# Reading a nanobody interface on YbeY, edit by edit

The target is endoribonuclease YbeY from the Patescibacteria group: MINVLNSTKIKNPIANKKLQEIKDAILGKRYELSVVLVDNKTSKKLNIENRKKDKPANVLSFPLDEKAGEIFLDLETKKESEEFEMSYKKYLTFLFIHGCLHLKGYDHGAEMEKLEDKFIKKFFN

The starting binder is a nanobody: QLQLVESGGGLVQAGGSMRLSCAASRNIIGYTVGWHRQAPGKQRELVAKIYSTGPDYADSVKGRFTISRDNTKNTVYLQMNSLKVEDTAVYYCAARYPGYQDDYWGQGTQVTVSS

Residues are numbered sequentially along each chain, without an antibody numbering scheme. The site on the target includes an acidic stretch (Glu82, Glu83, Glu85), an aromatic patch (Phe84, Tyr91, Phe94), a histidine cluster (His98, His102, His108) near Glu113 and Glu116, and a basic edge (Arg51, Lys53, Lys55).

All structures and effects on binding here come from a structure prediction model, so they are plausible estimates rather than measurements. Each mutant is built from and compared with the current lead, initially the starting nanobody.

## 1. Y31K+P98Y

What happens when lysine enters CDR1 and tyrosine enters CDR3? The mutant ranks far worse. In the current lead, Tyr31 hydrogen-bonds to target Glu113, while binder Pro98 rests against target Phe84, Met86 and Phe94. The mutant cannot be placed reliably, so its contacts are unknown and either edit could be responsible.

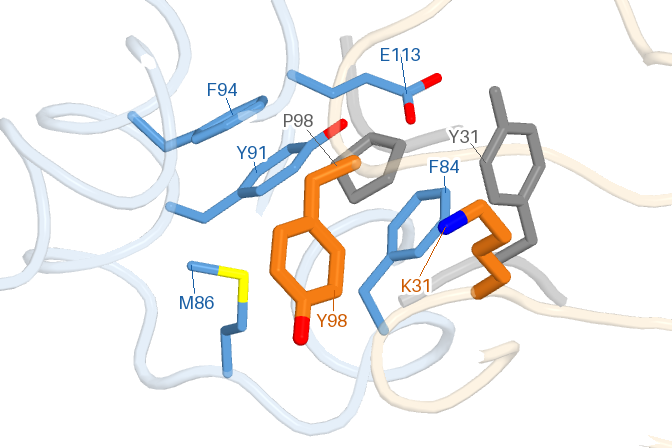
Y31K+P98Y is shown with old side chains in gray, new ones in orange, and target Phe84, Met86, Tyr91, Phe94 and Glu113 in blue. These views use one predicted model apiece and draw its polar contacts as dashes; a bond that most other predictions lack is treated as absent in the text.

## 2. P98S

How does serine fare in place of the CDR3 proline? Predicted binding is much weaker, and no dependable pose emerges. Proline offers a nonpolar ring and restricts the backbone, whereas serine is polar and more flexible. The edit probably sacrifices the fit against the target's aromatic patch, the loop's shape, or both.

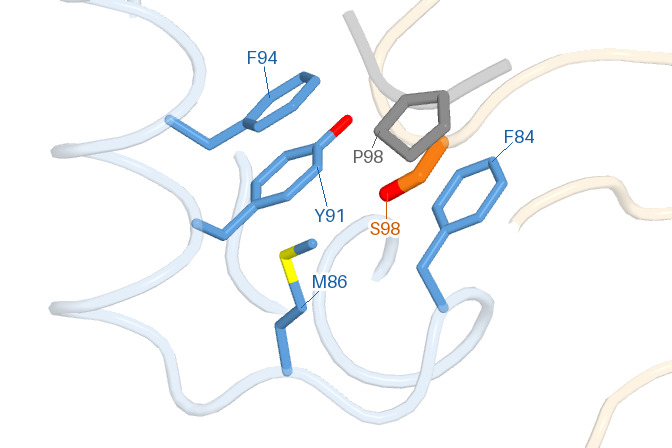
P98S is shown beside target Phe84, Met86, Tyr91 and Phe94.

## 3. R96K+G99P

What follows from putting lysine and proline into CDR3 together? This mutant ranks worse. Binder Arg96 originally lies against target Phe84, and the backbone of binder Gly99 hydrogen-bonds to target Tyr91. Lysine keeps the charge, while proline sharply limits backbone geometry. The new pose is uncertain, and this pair alone cannot separate their effects.

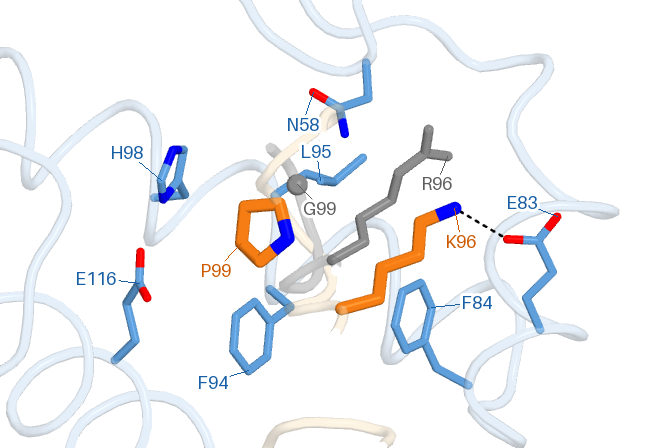
R96K+G99P appears among target Asn58, Glu83, Phe84, Phe94 and His98.

## 4. Y97K

What does a positive charge do at binder position 97? Y97K weakens predicted binding greatly. The CDR3 tyrosine contacts target Phe94 and Glu113. Lysine could in principle pair with that glutamate, but no reliable pose supports the idea, suggesting that the broad ring matters more than a complementary charge.

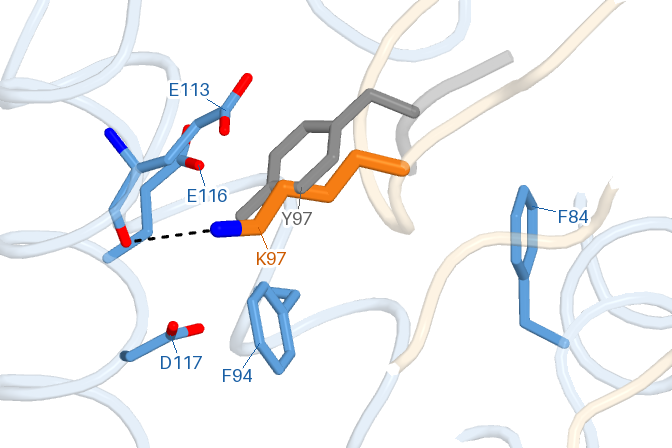
Y97K is drawn with target Phe84, Phe94, Glu113, Glu116 and Asp117.

## 5. Y51K+P98V

How do lysine in CDR2 and valine in CDR3 compare with the originals? Together they rank worse, with no clear placement on the target. The edits remove the binder's Tyr51 ring from beside target Glu83 and its Pro98 ring from the aromatic patch. Valine is nonpolar but lacks proline's backbone constraint; that may matter, though neither edit is isolated.

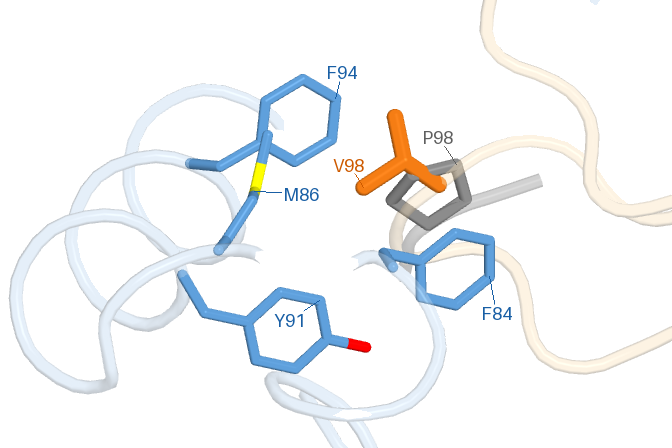
P98V is shown near target Phe84, Met86, Tyr91 and Phe94.

## 6. Y31Q

What changes when CDR1 trades tyrosine for glutamine? Predicted binding is weaker. Binder Tyr31 both leans on target Glu113 and hydrogen-bonds to it. Glutamine can also donate a hydrogen bond, so the ring's reach and flat surface probably count, although the mutant's pose is too uncertain to confirm this.

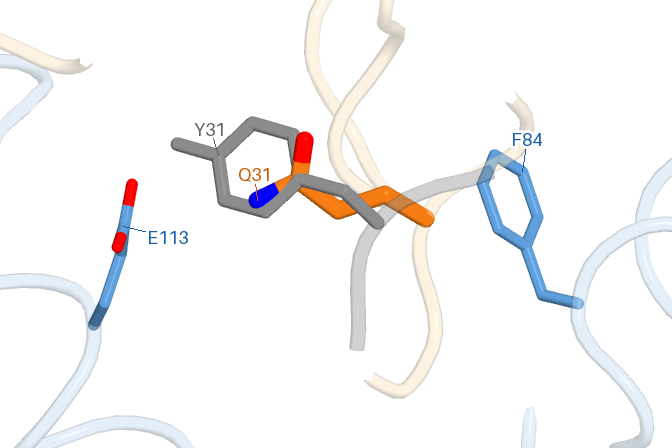
Y31Q appears with target Phe84 and Glu113.

## 7. Y97T

How does threonine, a smaller hydroxyl-bearing residue, behave at binder position 97? It ranks far worse and yields no trustworthy pose. Threonine is probably too short to span target Phe94 and Glu113 as tyrosine does. Together with Y97K, this points to a need for a large aromatic side chain.

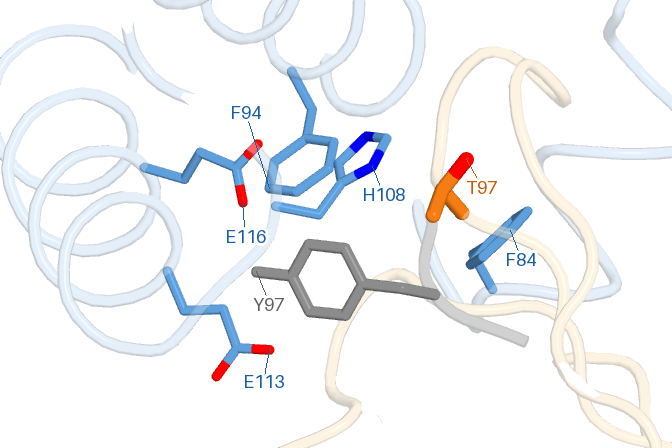
Y97T is shown among target Phe84, Phe94, His108, Glu113 and Glu116.

## 8. R96K+P98L

What comes of pairing lysine with leucine in CDR3? Predicted binding becomes far weaker. Binder Arg96 and Pro98 both touch target Phe84 in the current lead, but their replacements cannot be located with confidence. If leucine is the cause, hydrophobicity alone does not satisfy this patch; the lysine may also contribute.

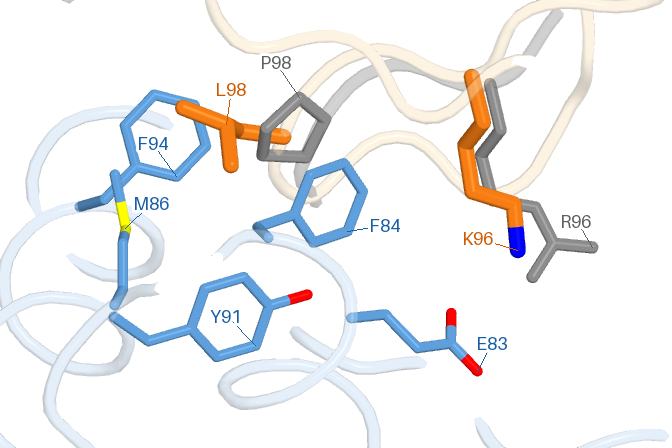
R96K+P98L is drawn beside target Glu83, Phe84, Met86, Tyr91 and Phe94.

## 9. S52N+Q101S

What if CDR2 gains an amide while CDR3 gives one up? The ranking is about the same, and the current lead stays. Binder Asn52 keeps serine's hydrogen bond to target Glu85, adding a backbone bond and closer packing. Binder Ser101 retains the backbone bond to target Lys55 but exchanges glutamine's contacts with target Asn47 and Ala57 for a hydrogen bond to Arg51. These changes may each be minor, or they may cancel.

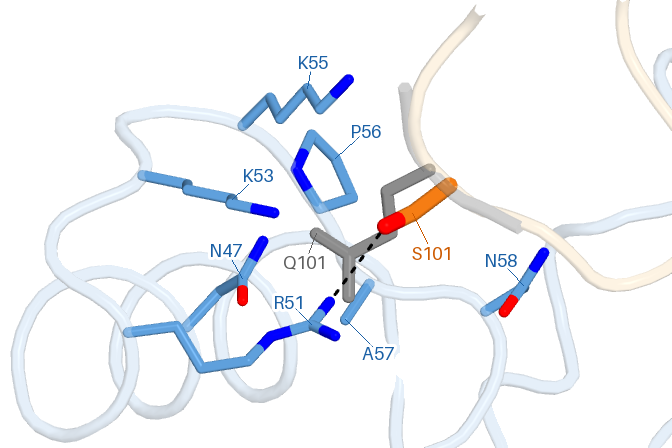
Q101S is shown with target Asn47, Arg51, Lys55 and Ala57.

## 10. R96T+D102E

Where does a mutant with threonine and a longer acid in CDR3 land? Predicted binding is essentially unchanged, so neither edit is kept. Binder Thr96 touches target Phe84 as arginine did. Binder Glu102 only grazes target Lys53, whereas aspartate formed salt bridges with both Lys53 and Lys55. Those bridges seem dispensable here, unless threonine offsets their loss.

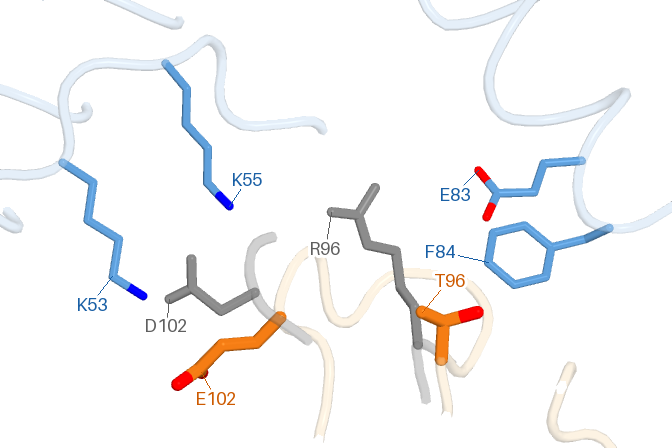
R96T+D102E appears alongside target Lys53, Lys55, Glu83 and Phe84.

## 11. T53S+P98L

How does P98L fare alongside a serine in CDR2? The mutant ranks far worse, with its pose unresolved. Binder Thr53 originally touches and hydrogen-bonds to target Glu85, and serine preserves its hydroxyl. Since every mutant so far that replaces binder Pro98 ranks lower, disturbing that ring's fit on the aromatic patch is the likelier cause.

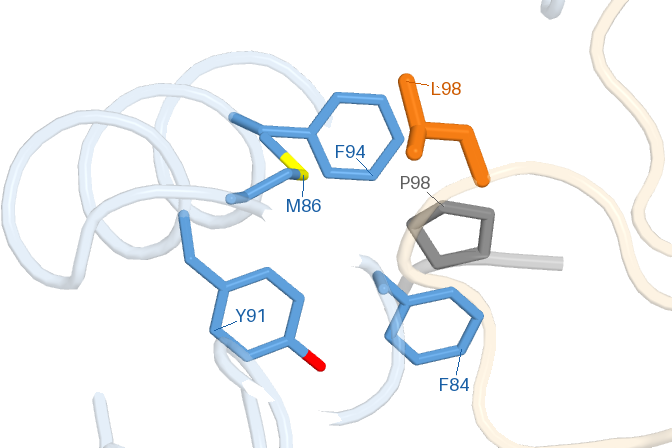
P98L is shown against target Phe84, Met86, Tyr91 and Phe94.

## 12. G99P

What does proline at binder position 99 do on its own? Predicted binding is weaker, so this edit needs no help from R96K to lower the ranking. The glycine backbone hydrogen-bonds to target Tyr91, while the mutant has no settled pose. Proline lacks a backbone NH and cannot adopt many of glycine's angles, so it may distort the CDR3 turn.

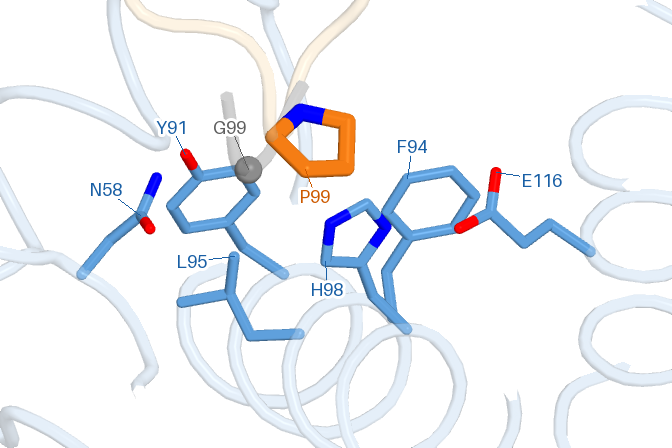
G99P is drawn with target Asn58, Tyr91, Phe94, Leu95, His98 and Glu116.

## 13. S52N+Y100E

What results from asparagine in CDR2 and glutamate in CDR3? This mutant ranks better and becomes the current lead. Binder Tyr100 rested on target His108; glutamate keeps that contact and also touches and hydrogen-bonds to target His98. Binder Asn52 again adds packing and a backbone bond to target Glu85, while binder Tyr97 and Tyr104 gain contact with target His108.

A carboxylate is a plausible partner for histidines, which can donate hydrogen bonds. S52N brought no net gain alongside Q101S, which hints at Y100E as the cause without isolating it.

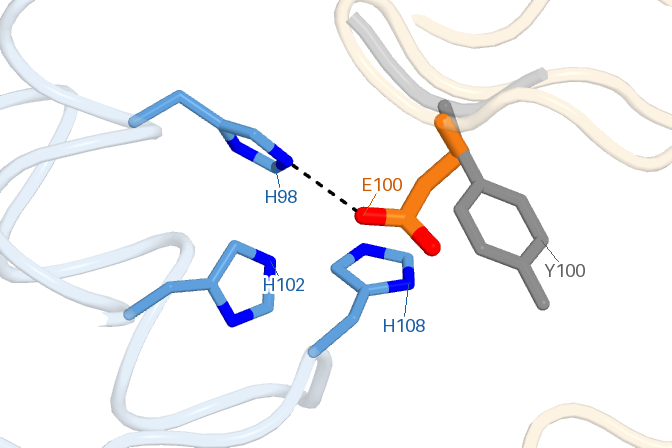
Y100E is shown with target His98, His102 and His108.

## 14. T32L

What is the effect of leucine at binder position 32 in CDR1? Predicted binding is stronger, and the edit is carried forward. Like threonine in the preceding lead, leucine sits against target Glu83 and Phe84, but its larger nonpolar surface probably fits the phenyl ring better. Binder Arg96 also gains a salt bridge to target Glu83, so part of the benefit may be indirect.

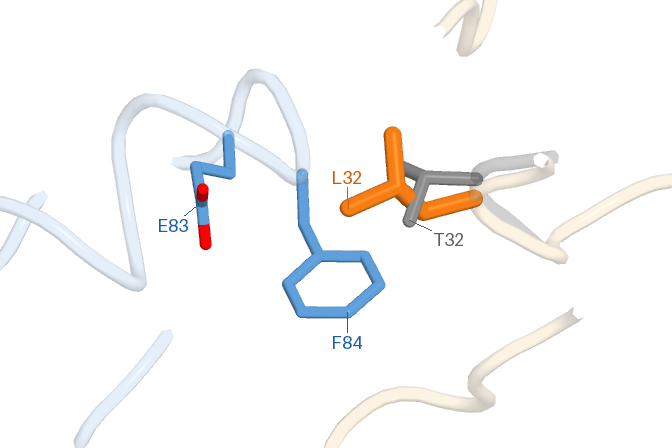
T32L appears next to target Glu83 and Phe84.

## 15. E100W+Q101E

What if CDR3 takes a tryptophan and its acid moves one position along? The mutant ranks worse. Binder Trp100 keeps glutamate's histidine contacts and also reaches target Gly109, Glu113 and Glu116. Binder Glu101 gains a salt bridge to target Arg51 but leaves Ala57.

Elsewhere, binder Tyr31 and Tyr97 lose target His108, and the backbone of binder Gly99 switches from target His98 to Asn58 and Tyr91. This rearrangement may cost more than the new contacts return.

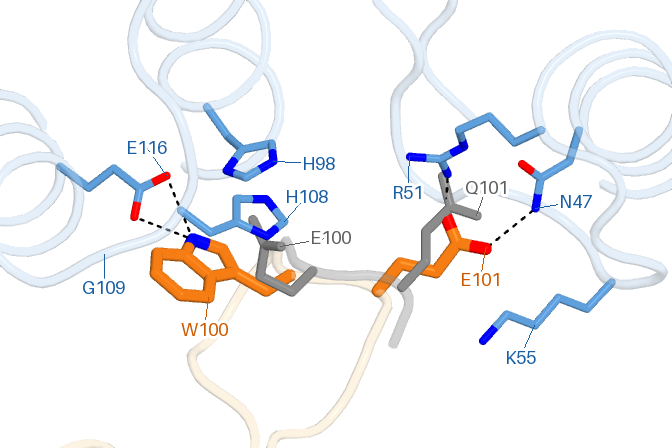
E100W+Q101E is shown among target Asn47, Arg51, Lys55, His98, His108, Gly109 and Glu116.

## 16. L32I+G54R

How do isoleucine in CDR1 and arginine in CDR2 affect the ranking? It improves, making this mutant the current lead. Binder Ile32 keeps leucine's contacts with target Glu83 and Phe84. Where glycine had no lasting contact, binder Arg54 hydrogen-bonds to the backbone of target Glu82, bringing positive charge to an acidic stretch.

Binder Tyr51 gains a bond to the backbone of target Phe84, and binder Arg26 settles against target Gly109 and Ala110. Meanwhile, binder Thr53 and Gln101 lose their bonds to target Glu85 and Asn47, respectively. Neither edit can be credited alone.

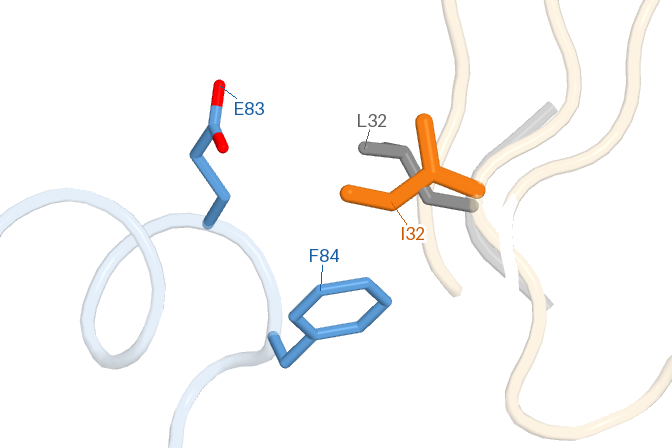
L32I is drawn beside target Glu83 and Phe84.

## 17. G99S

What does a small polar side chain do at binder position 99? G99S makes predicted binding weaker. Glycine now bonds to target His98 through its backbone; serine touches target Phe94 and His98 and hydrogen-bonds to His98 and Glu116. However, binder Tyr31 loses target His108, and binder Tyr97 loses target His98 and His108. With proline also ranking worse, the loop seems to sit best with no side chain here.

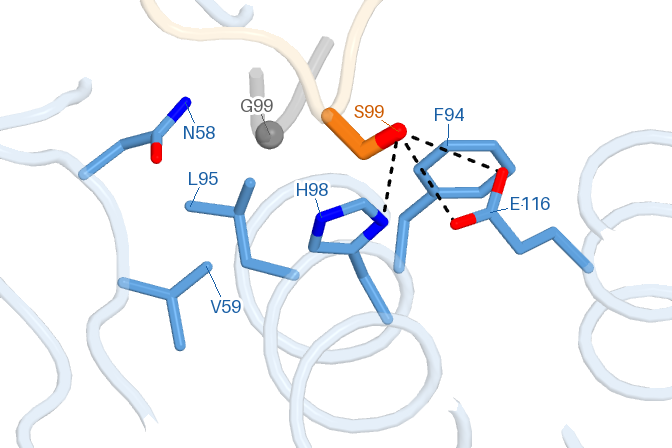
G99S appears with target Asn58, Val59, Phe94, Leu95, His98 and Glu116.

## 18. N52G+E100Y

What happens with glycine in CDR2 and tyrosine back at binder position 100? The pair ranks worse and is not kept. Binder Gly52 loses asparagine's hydrogen bond to target Glu85. Binder Tyr100 still lies against target His98 and His108, but trades glutamate's bonds to target His98 and His102 for bonds to Glu113 and the Gly109 backbone. Binder Tyr31 and Tyr97 each lose a histidine contact too. Either edit could account for the drop.

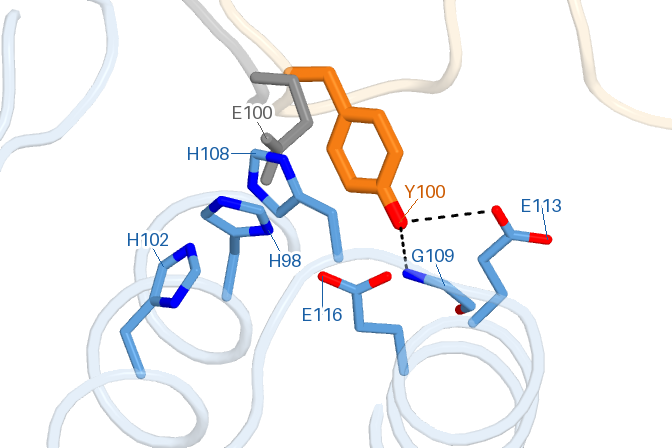
E100Y is shown among target His98, His102, His108, Gly109, Glu113 and Glu116.

## The resulting design

Mutant 16 is the best overall. It carries T32I+S52N+G54R+Y100E, ranks far better than the start, and has a confidently predicted interface.

Its sequence is: QLQLVESGGGLVQAGGSMRLSCAASRNIIGYIVGWHRQAPGKQRELVAKIYNTRPDYADSVKGRFTISRDNTKNTVYLQMNSLKVEDTAVYYCAARYPGEQDDYWGQGTQVTVSS

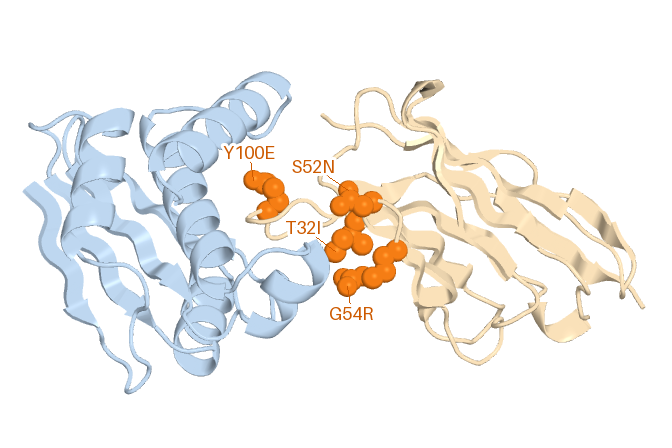
The whole complex shows the target in pale blue and the binder in pale orange, with the side chains changed by T32I+S52N+G54R+Y100E as orange spheres.

## What this target wants from a binder

The predictions favor a CDR3 core of Tyr97, Pro98 and Gly99: a large aromatic ring spanning target Phe94, the histidines and Glu113, a compact rigid ring on the aromatic patch, and a glycine that appears to let the loop settle. Binder position 100 carries glutamate in the best-ranked designs, hydrogen-bonding to the histidine cluster.

In CDR1, they favor tyrosine at position 31 against target Glu113 and His108, and a branched nonpolar residue at 32 against target Phe84. In CDR2, the hydrogen-bond donors Asn52 and Arg54 appear to suit the acidic stretch, though neither is tested alone. Binder positions 96, 101 and 102 seem more tolerant, judging from paired edits.

The predictions argue against replacing binder Tyr31, Tyr97, Pro98 or Gly99, and, less certainly, against large aromatics at 100. Extra contacts are best avoided when they come at the expense of the fit between the binder's tyrosines and the target's histidines.